# An antibody Fv against a Halogranum winged helix protein

The target was a DprA winged helix domain-containing protein from Halogranum, possibly a single domain of it. The site comprised helical stretches and a short loop, rich in glutamate and aspartate.

Target sequence: MRNSRTPLSASAEEALDLLRPEIEATSTGLSRSTAESRLADREFTADDAAAVLTELLQKGYLYEVDGLLRLP

Starting Fv: VH: QVQLEQSGAEVKKPGSSVKVSCKASGPTFDTYYYSWVRQAPGQGLEWMGRIRLRFGIINYAQKFQGRVTFTADKSTATSYMELRSLKSEDTAVYYCARRSEEITNGAFGVWGLGTTVTVSS VL: DIVMTQSPLSLPVIPGEPASISCRSSQSLVSSDGKNFLDWYLQKPGQSPQLLIYLASNRFSGVPDRFSGSGSGTDFTLTISRVEAEDVGVYYCLQSPSSSPWTFGGGTKLEIK

Co-folded model of the target and the binder:
């Protein structure tokens, strides 16, 4: 249980689940383009990948520092 | 290697419905997307949409929105495609497909053998 | 929808000779990190489609090395360096997962002269 403030859409929840291990594996975070590529490797369309990342940022499940996505 | 087993051929009248099944062998059924692709006689391939049971994610091609329903049952590792209000132009072979385990890309590495649906009066 | 245009529609070939099949998309298939979302499939007579190439140029497991894919953006080519009798069938390109709905090309029928 990581965040209970604002519910995620099903697609954003899946995206967070897929990206979390990779973000945790790097000390600096993950660029948006790399995150979109990883989501596309897991069958997200390009448009859906961009939309779920925007949702994750807007709802505070990710934050961005120097162009890199990180977990709070 | 995973295999996709599809239900048998169906002959239907216009206006009726058909429900085609696709049973996956192997574990982790709910974590994969299962796509449905059809092919009318002598024609090319047409993507109809996909379902991933984990998180309840379903995408329908707009052409079929309102006429098709995808469902899945984790306990039997089976995906279903139901097409309603059948017309003669729905006569086709219906395939289920998914990615293979060995690649992370969503390309369709695994296909069912297809289910022939014939719609005739 | 992204329109996928294949050429030629029919490709008669003498065994042992090379063959090339073209696929053009109405929009770029390149991702933000440079991947091209284009797959190639072969449907042999009476069979389900089978994957040959994914991400424009990667051969799927078990696909002979006489098959290769190339191209980027909107123009893609499948090349068979030496056609064999078992290569007959219909070849399809597919854009996925660039934009929903995922769309196939119209097909190229490869046949022996």

All structures and binding outcomes here are computed predictions, and none came from an assay. HC and LC mark the binder's heavy and light chains, each numbered sequentially rather than by an antibody scheme. Each candidate was built from, and compared with, the incumbent, the best design up to that point.

## The CDR loops of both chains

Candidate 1 was HC Y33H + HC R50K, in CDR-H1 and CDR-H2. The starting Fv could not be placed reliably on the target, so its residues had no assignable partners. The pair probably impaired binding. The variant's placement was also uncertain, leaving no structural explanation.

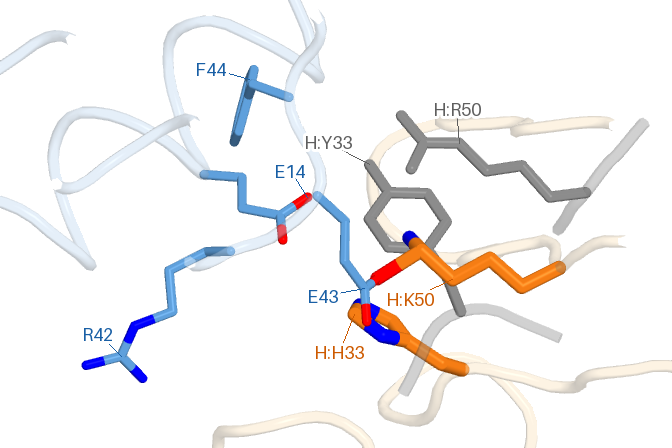
HC Y33H + HC R50K, with old side chains in gray, new ones in orange, and target E14, R42, E43 and F44 in blue. Only one of the repeated predictions is pictured each time, with dashes for its possible hydrogen bonds; the text goes by what most predictions agree on, which may be fewer bonds.

Candidate 2, LC F37Y + LC P97G, changed CDR-L1 and CDR-L3 residues whose partners were likewise unknown. The predicted consequence was weakened binding. No dependable complex emerged, though glycine in place of proline may have loosened CDR-L3.

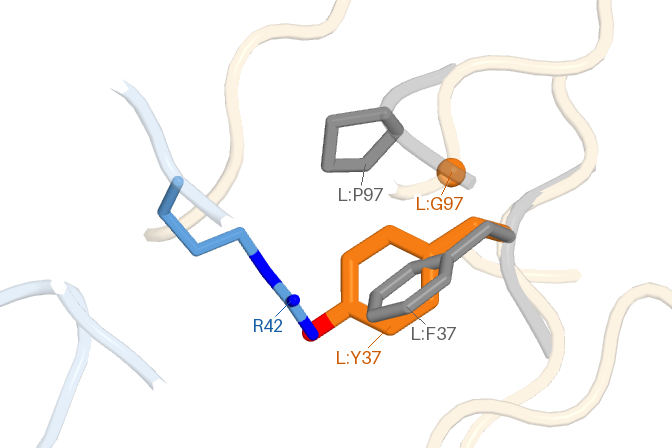
LC F37Y + LC P97G with target R42, the old binder laid onto the new pose.

Candidate 3 combined HC N105G + LC W102R, in CDR-H3 and CDR-L3, again without known contacts. Once these were introduced, the modelled binder became neither appreciably tighter nor weaker. Its position stayed unresolved, and the substitutions were dropped.

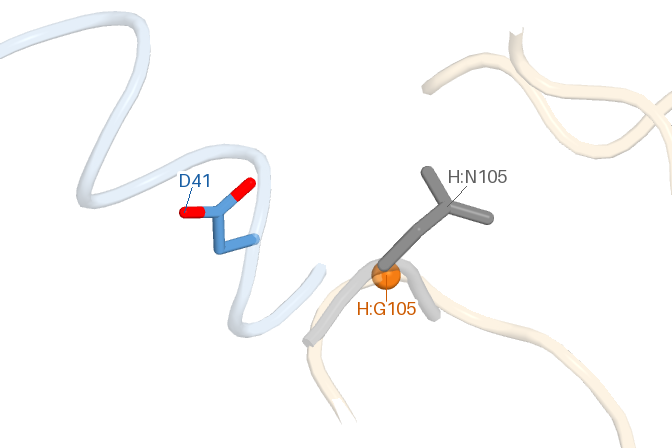
HC N105G with target D41.

Candidate 4 was HC T104K + LC P101S, at neighbouring, equally unplaced positions in the same loops. In silico, the pair lowered affinity. No trustworthy contacts explained why, and the starting Fv remained the incumbent.

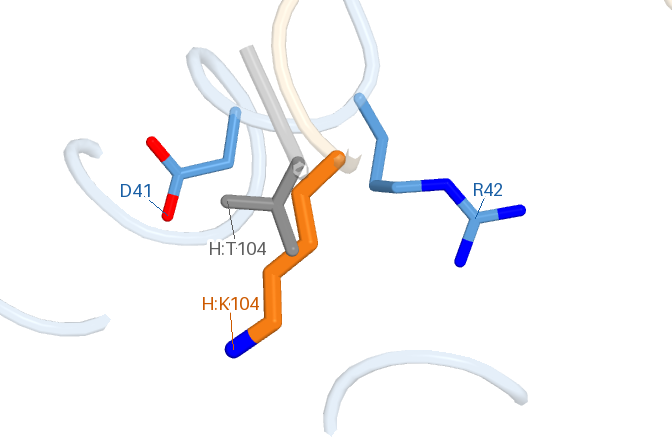
HC T104K with target D41 and R42.

## CDR-H2 and the surrounding loops

Candidate 5, HC F55Y, added a hydroxyl to a CDR-H2 ring with no established partner. Per the model, binding moved upward, and this became the incumbent. The Fv now had a defined pose, with HC Y55 resting against target E13 and E14 and hydrogen-bonding to target D17. Phenylalanine cannot make that bond, so the hydroxyl likely helped fix the loop against this acidic helix.

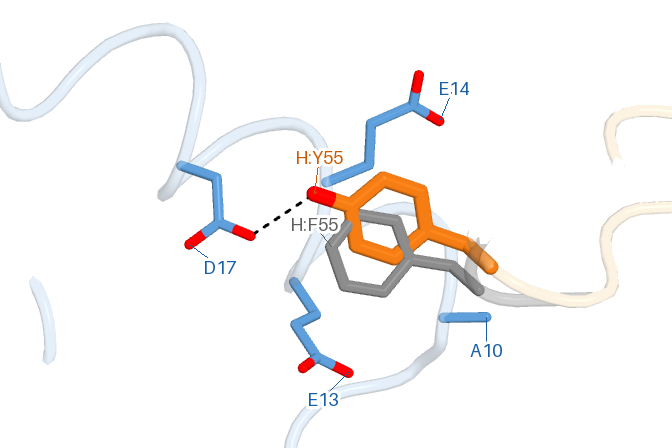
HC F55Y with target A10, E13, E14 and D17.

Candidate 6 was LC F37Y + LC P97W. LC F37 had lain against target A40, while LC P97 shared a backbone-to-backbone hydrogen bond with target A46. The pair probably impaired binding, and the pose became uncertain. A hydroxyl may have been poorly accommodated beside alanine's methyl group, but neither substitution was tested alone.

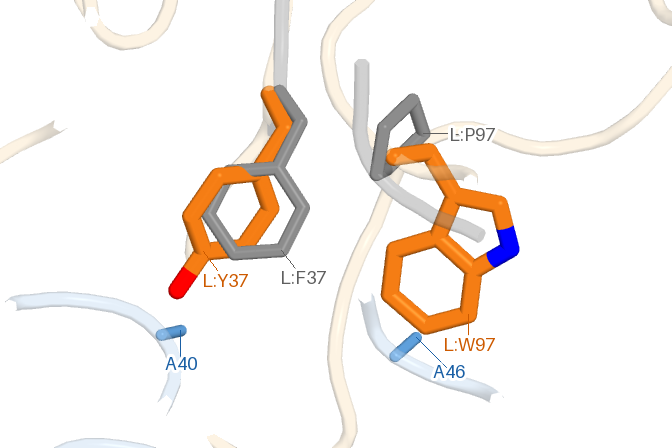
LC F37Y + LC P97W with target A40 and A46, the variant laid onto the earlier design's pose.

Candidate 7 was HC Y55W + LC S98D. The tyrosine had engaged target E13, E14 and D17, and the serine had only grazed target T45, A46 and D47. The computed consequence was greatly weakened binding, with no reliable placement. Tryptophan is bulkier and lacks the hydroxyl, while aspartate may have been repelled by target D47. Either could have contributed.

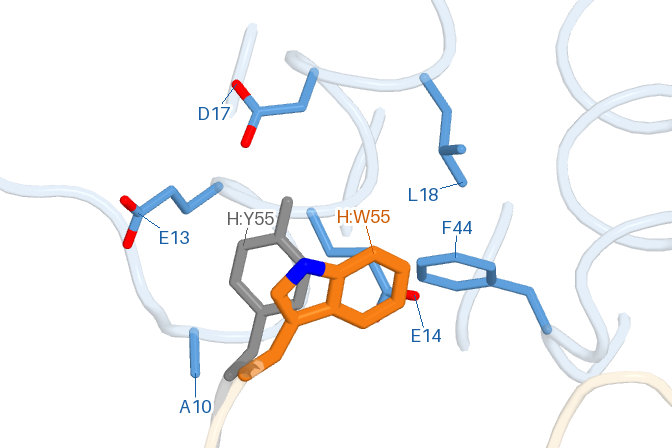
HC Y55W with target E13, E14, D17, L18 and F44, the variant superimposed on the earlier pose.

Candidate 8, HC Y33L + LC P97V, replaced a ring lying against target E43 and the proline bonded to target A46. With both introduced, the Fv became a weaker predicted binder. Its contacts could not be assigned. Losing a flat aromatic surface or proline's rigidity might have been responsible.

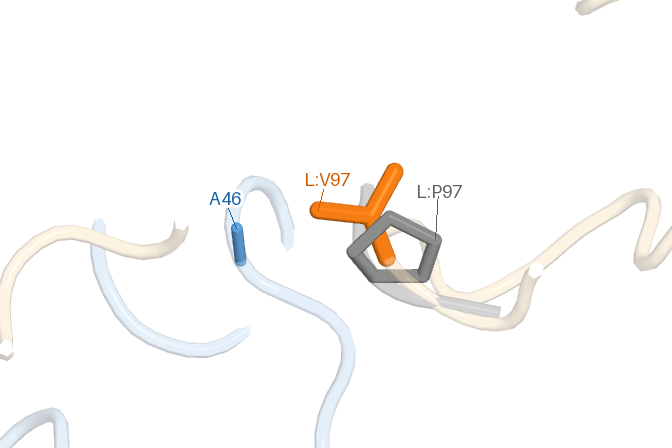
LC P97V with target A46, the variant overlaid on the earlier pose.

Candidate 9, HC Y55F + LC P97D, altered the residues hydrogen-bonded to target D17 and A46, respectively. In silico, affinity fell sharply, and the pose was no longer dependable. Removing the hydroxyl reversed candidate 5 and likely explained part of the loss. A new carboxylate near target D47 may have added to it.

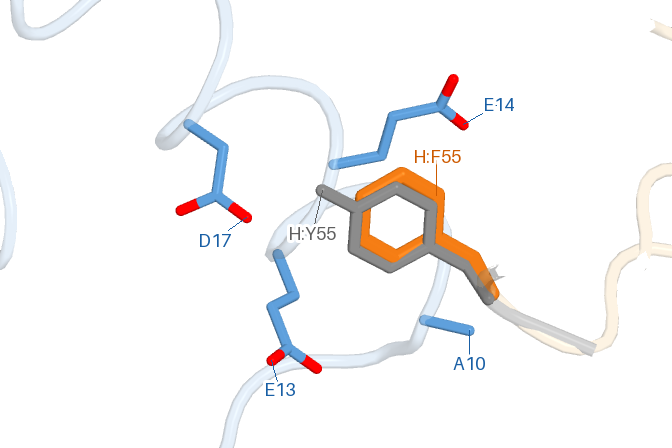
HC Y55F with target A10, E13, E14 and D17, the variant laid onto the earlier pose.

## Contacts along the helices and the target loop

Candidate 10 was HC N105S + LC S32T. HC N105 had a backbone-to-backbone hydrogen bond with target D41, and LC S32 a hydrogen bond to target E36. Per the model, binding moved neither clearly up nor down, so the incumbent stood. HC S105 only brushed target D41, LC T32 only brushed target S33 and E36, and HC R99 lost a salt bridge to target E43. These thinner contacts did not explain the preserved outcome.

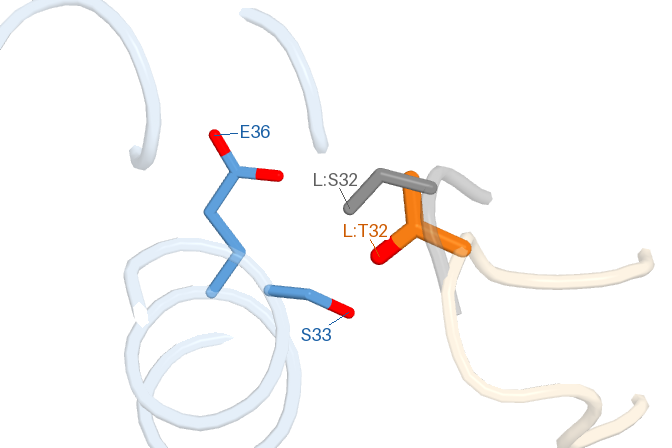
LC S32T with target S33 and E36.

Candidate 11, HC Y55H + LC P97T, again changed the partners of target D17 and A46. The pair probably impaired binding severely, and gave no credible pose. Histidine can donate a hydrogen bond but may have been too short to reach target D17. The threonine's share could not be separated.

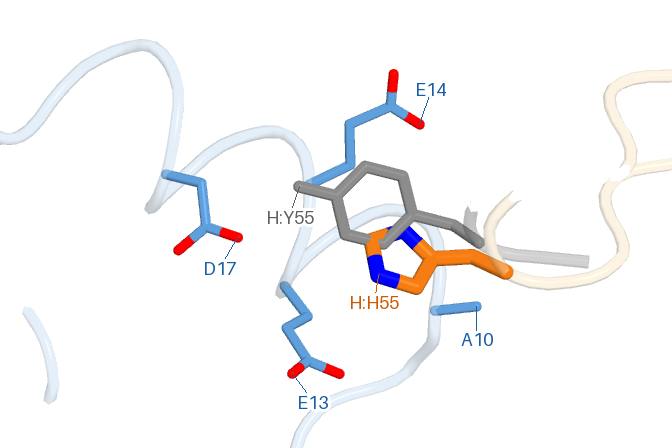
HC Y55H with target A10, E13, E14 and D17.

Candidate 12, HC Y55R + LC W102D, replaced the tyrosine on the acidic helix and a tryptophan lightly touching target T45. The predicted consequence was much weaker binding, with the placement unresolved. Positive charge may have been no substitute for tyrosine's ring and hydroxyl, though the added aspartate could also have been unfavorable near an acidic site. Candidate 5 remained the incumbent.

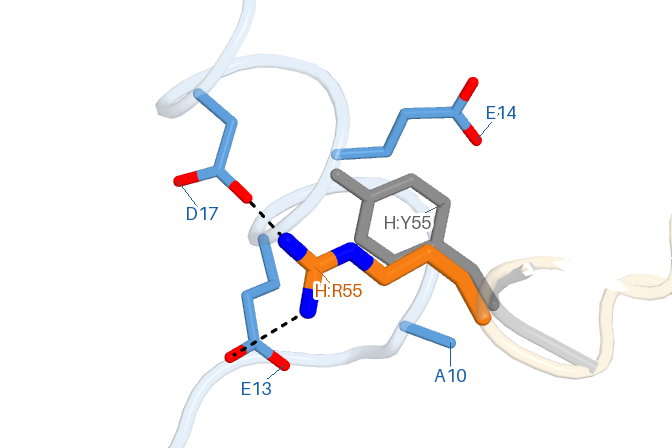
HC Y55R with target A10, E13, E14 and D17.

## CDR-H3 and its neighbours

Candidate 13 was HC Y33F + HC N105R. The tyrosine had lain against target E43, and the asparagine had bonded to target D41 through the backbone. Once these were introduced, the Fv became a tighter predicted binder and the new incumbent. HC F33 kept the packing, suggesting the ring sufficed there. HC R105 formed a salt bridge with target D41, hydrogen-bonded to target S37 and leaned on target A40. Arginine's reach and charge plausibly supplied what glycine and serine could not, although its effect was not isolated.

Elsewhere, LC F37 gained packing and LC S98 a backbone hydrogen bond with target A46, and LC S99 bonded to target D47. A like-charge approach between HC R99 and target R42 disappeared, as did HC R52's packing on target E14 and LC K35's salt bridge to target D41.

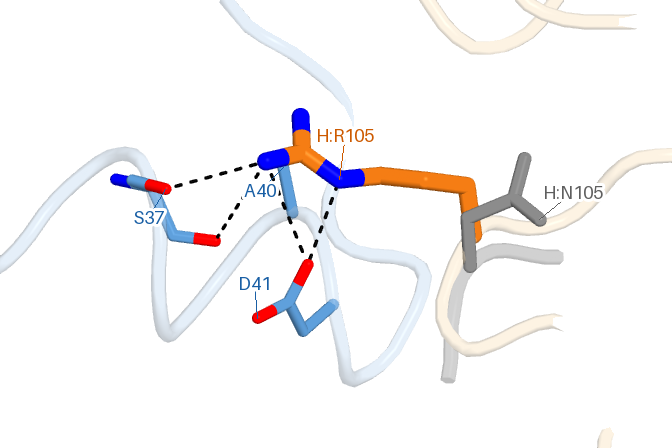
HC N105R with target S37, A40 and D41.

Candidate 14 was HC F108M + LC P97W. HC F108 had no persistent target contact. LC P97 by now sat against target F44 and T45 while keeping its backbone bond to target A46. In silico, the pair raised affinity greatly and was carried forward.

LC W97 packed against target A46 and D47 and made backbone-to-backbone hydrogen bonds with both, while HC M108 still lacked a steady partner. HC I57, LC S32 and LC F37 gained packing on target S11, S33 and T45, respectively, and LC S98 and S99 lost their recent hydrogen bonds. Tryptophan may have reseated CDR-L3 along the target backbone. Yet LC P97W had also appeared in the unsuccessful candidate 6, so any benefit apparently depended on context: retaining LC F37, the heavy-chain changes, or both.

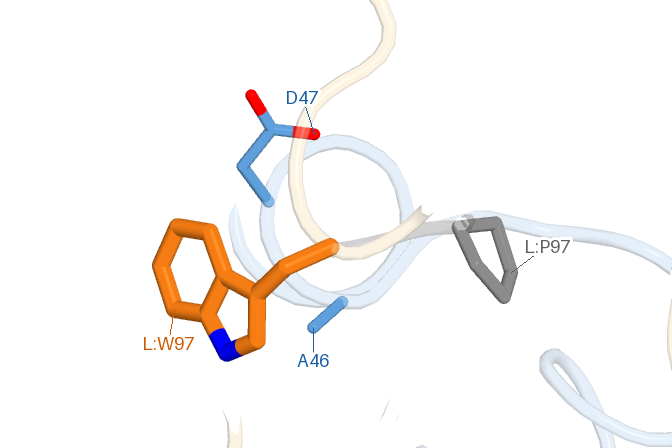
LC P97W with target A46 and D47, the old binder laid onto the new pose.

Candidate 15 was HC S100N + LC W102N. The serine had no lasting target contact, and the tryptophan now rested on target T45. Per the model, binding moved upward relative to the incumbent, and both substitutions were kept. HC N100 had no steady partner either, and LC N102 merely grazed target T45. HC F33 gained a backbone hydrogen bond to target E43, and LC S99 settled against target T45. Packing on target D41 passed from HC T104 and R105 to HC I103. The substituted residues' own contacts did not explain the gain, which may have come from loop adjustments.

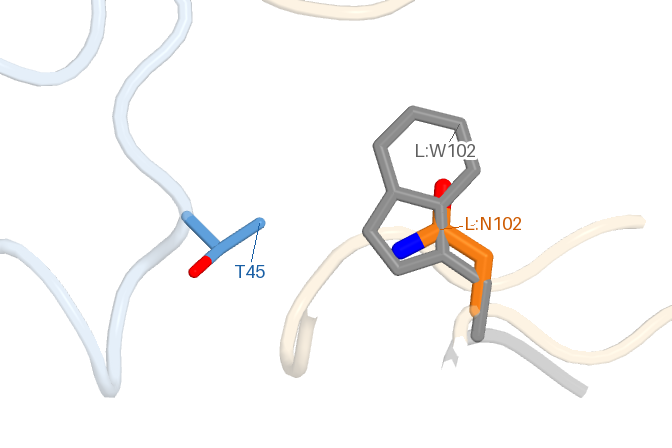
LC W102N with target T45.

## The whole interface

The best design was candidate 15, carrying HC Y33F + HC F55Y + HC S100N + HC N105R + HC F108M + LC P97W + LC W102N. It had a confidently modelled interface and was predicted to bind far better than the start.

Final Fv: VH: QVQLEQSGAEVKKPGSSVKVSCKASGPTFDTYFYSWVRQAPGQGLEWMGRIRLRYGIINYAQKFQGRVTFTADKSTATSYMELRSLKSEDTAVYYCARRNEEITRGAMGVWGLGTTVTVSS VL: DIVMTQSPLSLPVIPGEPASISCRSSQSLVSSDGKNFLDWYLQKPGQSPQLLIYLASNRFSGVPDRFSGSGSGTDFTLTISRVEAEDVGVYYCLQSWSSSPNTFGGGTKLEIK

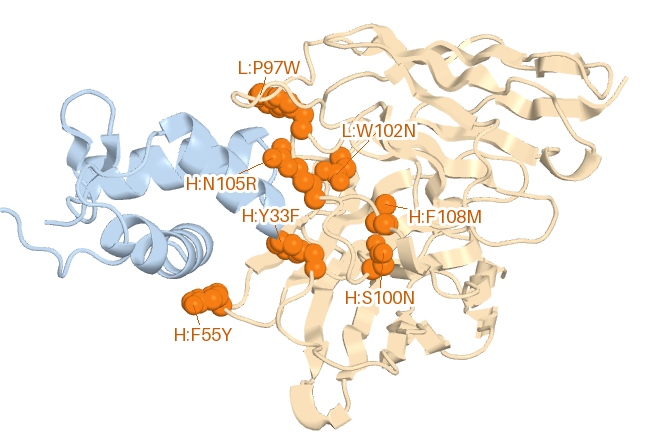
The final complex, with the target pale blue, the binder pale orange, and side chains that differ from the start as orange spheres.

The predictions favored aromatic packing combined with hydrogen-bond donors and well-placed arginines. Tyrosine at HC 55, bonding to target D17, had the clearest support, and HC I57 packed on the same helix. HC F33, R50, R52 and R99 gathered around target E43, with HC R52 forming salt bridges to it and to target E14. A long, positive side chain at HC 105 suited target S37 and D41. LC F37 and W97 supplied rings against target A40 and T45 to D47, while the small polar LC S32, D33, S98 and S99 bonded to target E36, S37, D47 and D48, respectively.

On the evidence of paired substitutions, the predictions disfavored replacing HC Y55, tyrosine at LC 37, histidine or leucine at HC 33, and aspartate at LC 97, 98 or 102. Added positive charge did not reliably help, and was favored where the side chain reached a specific acidic partner.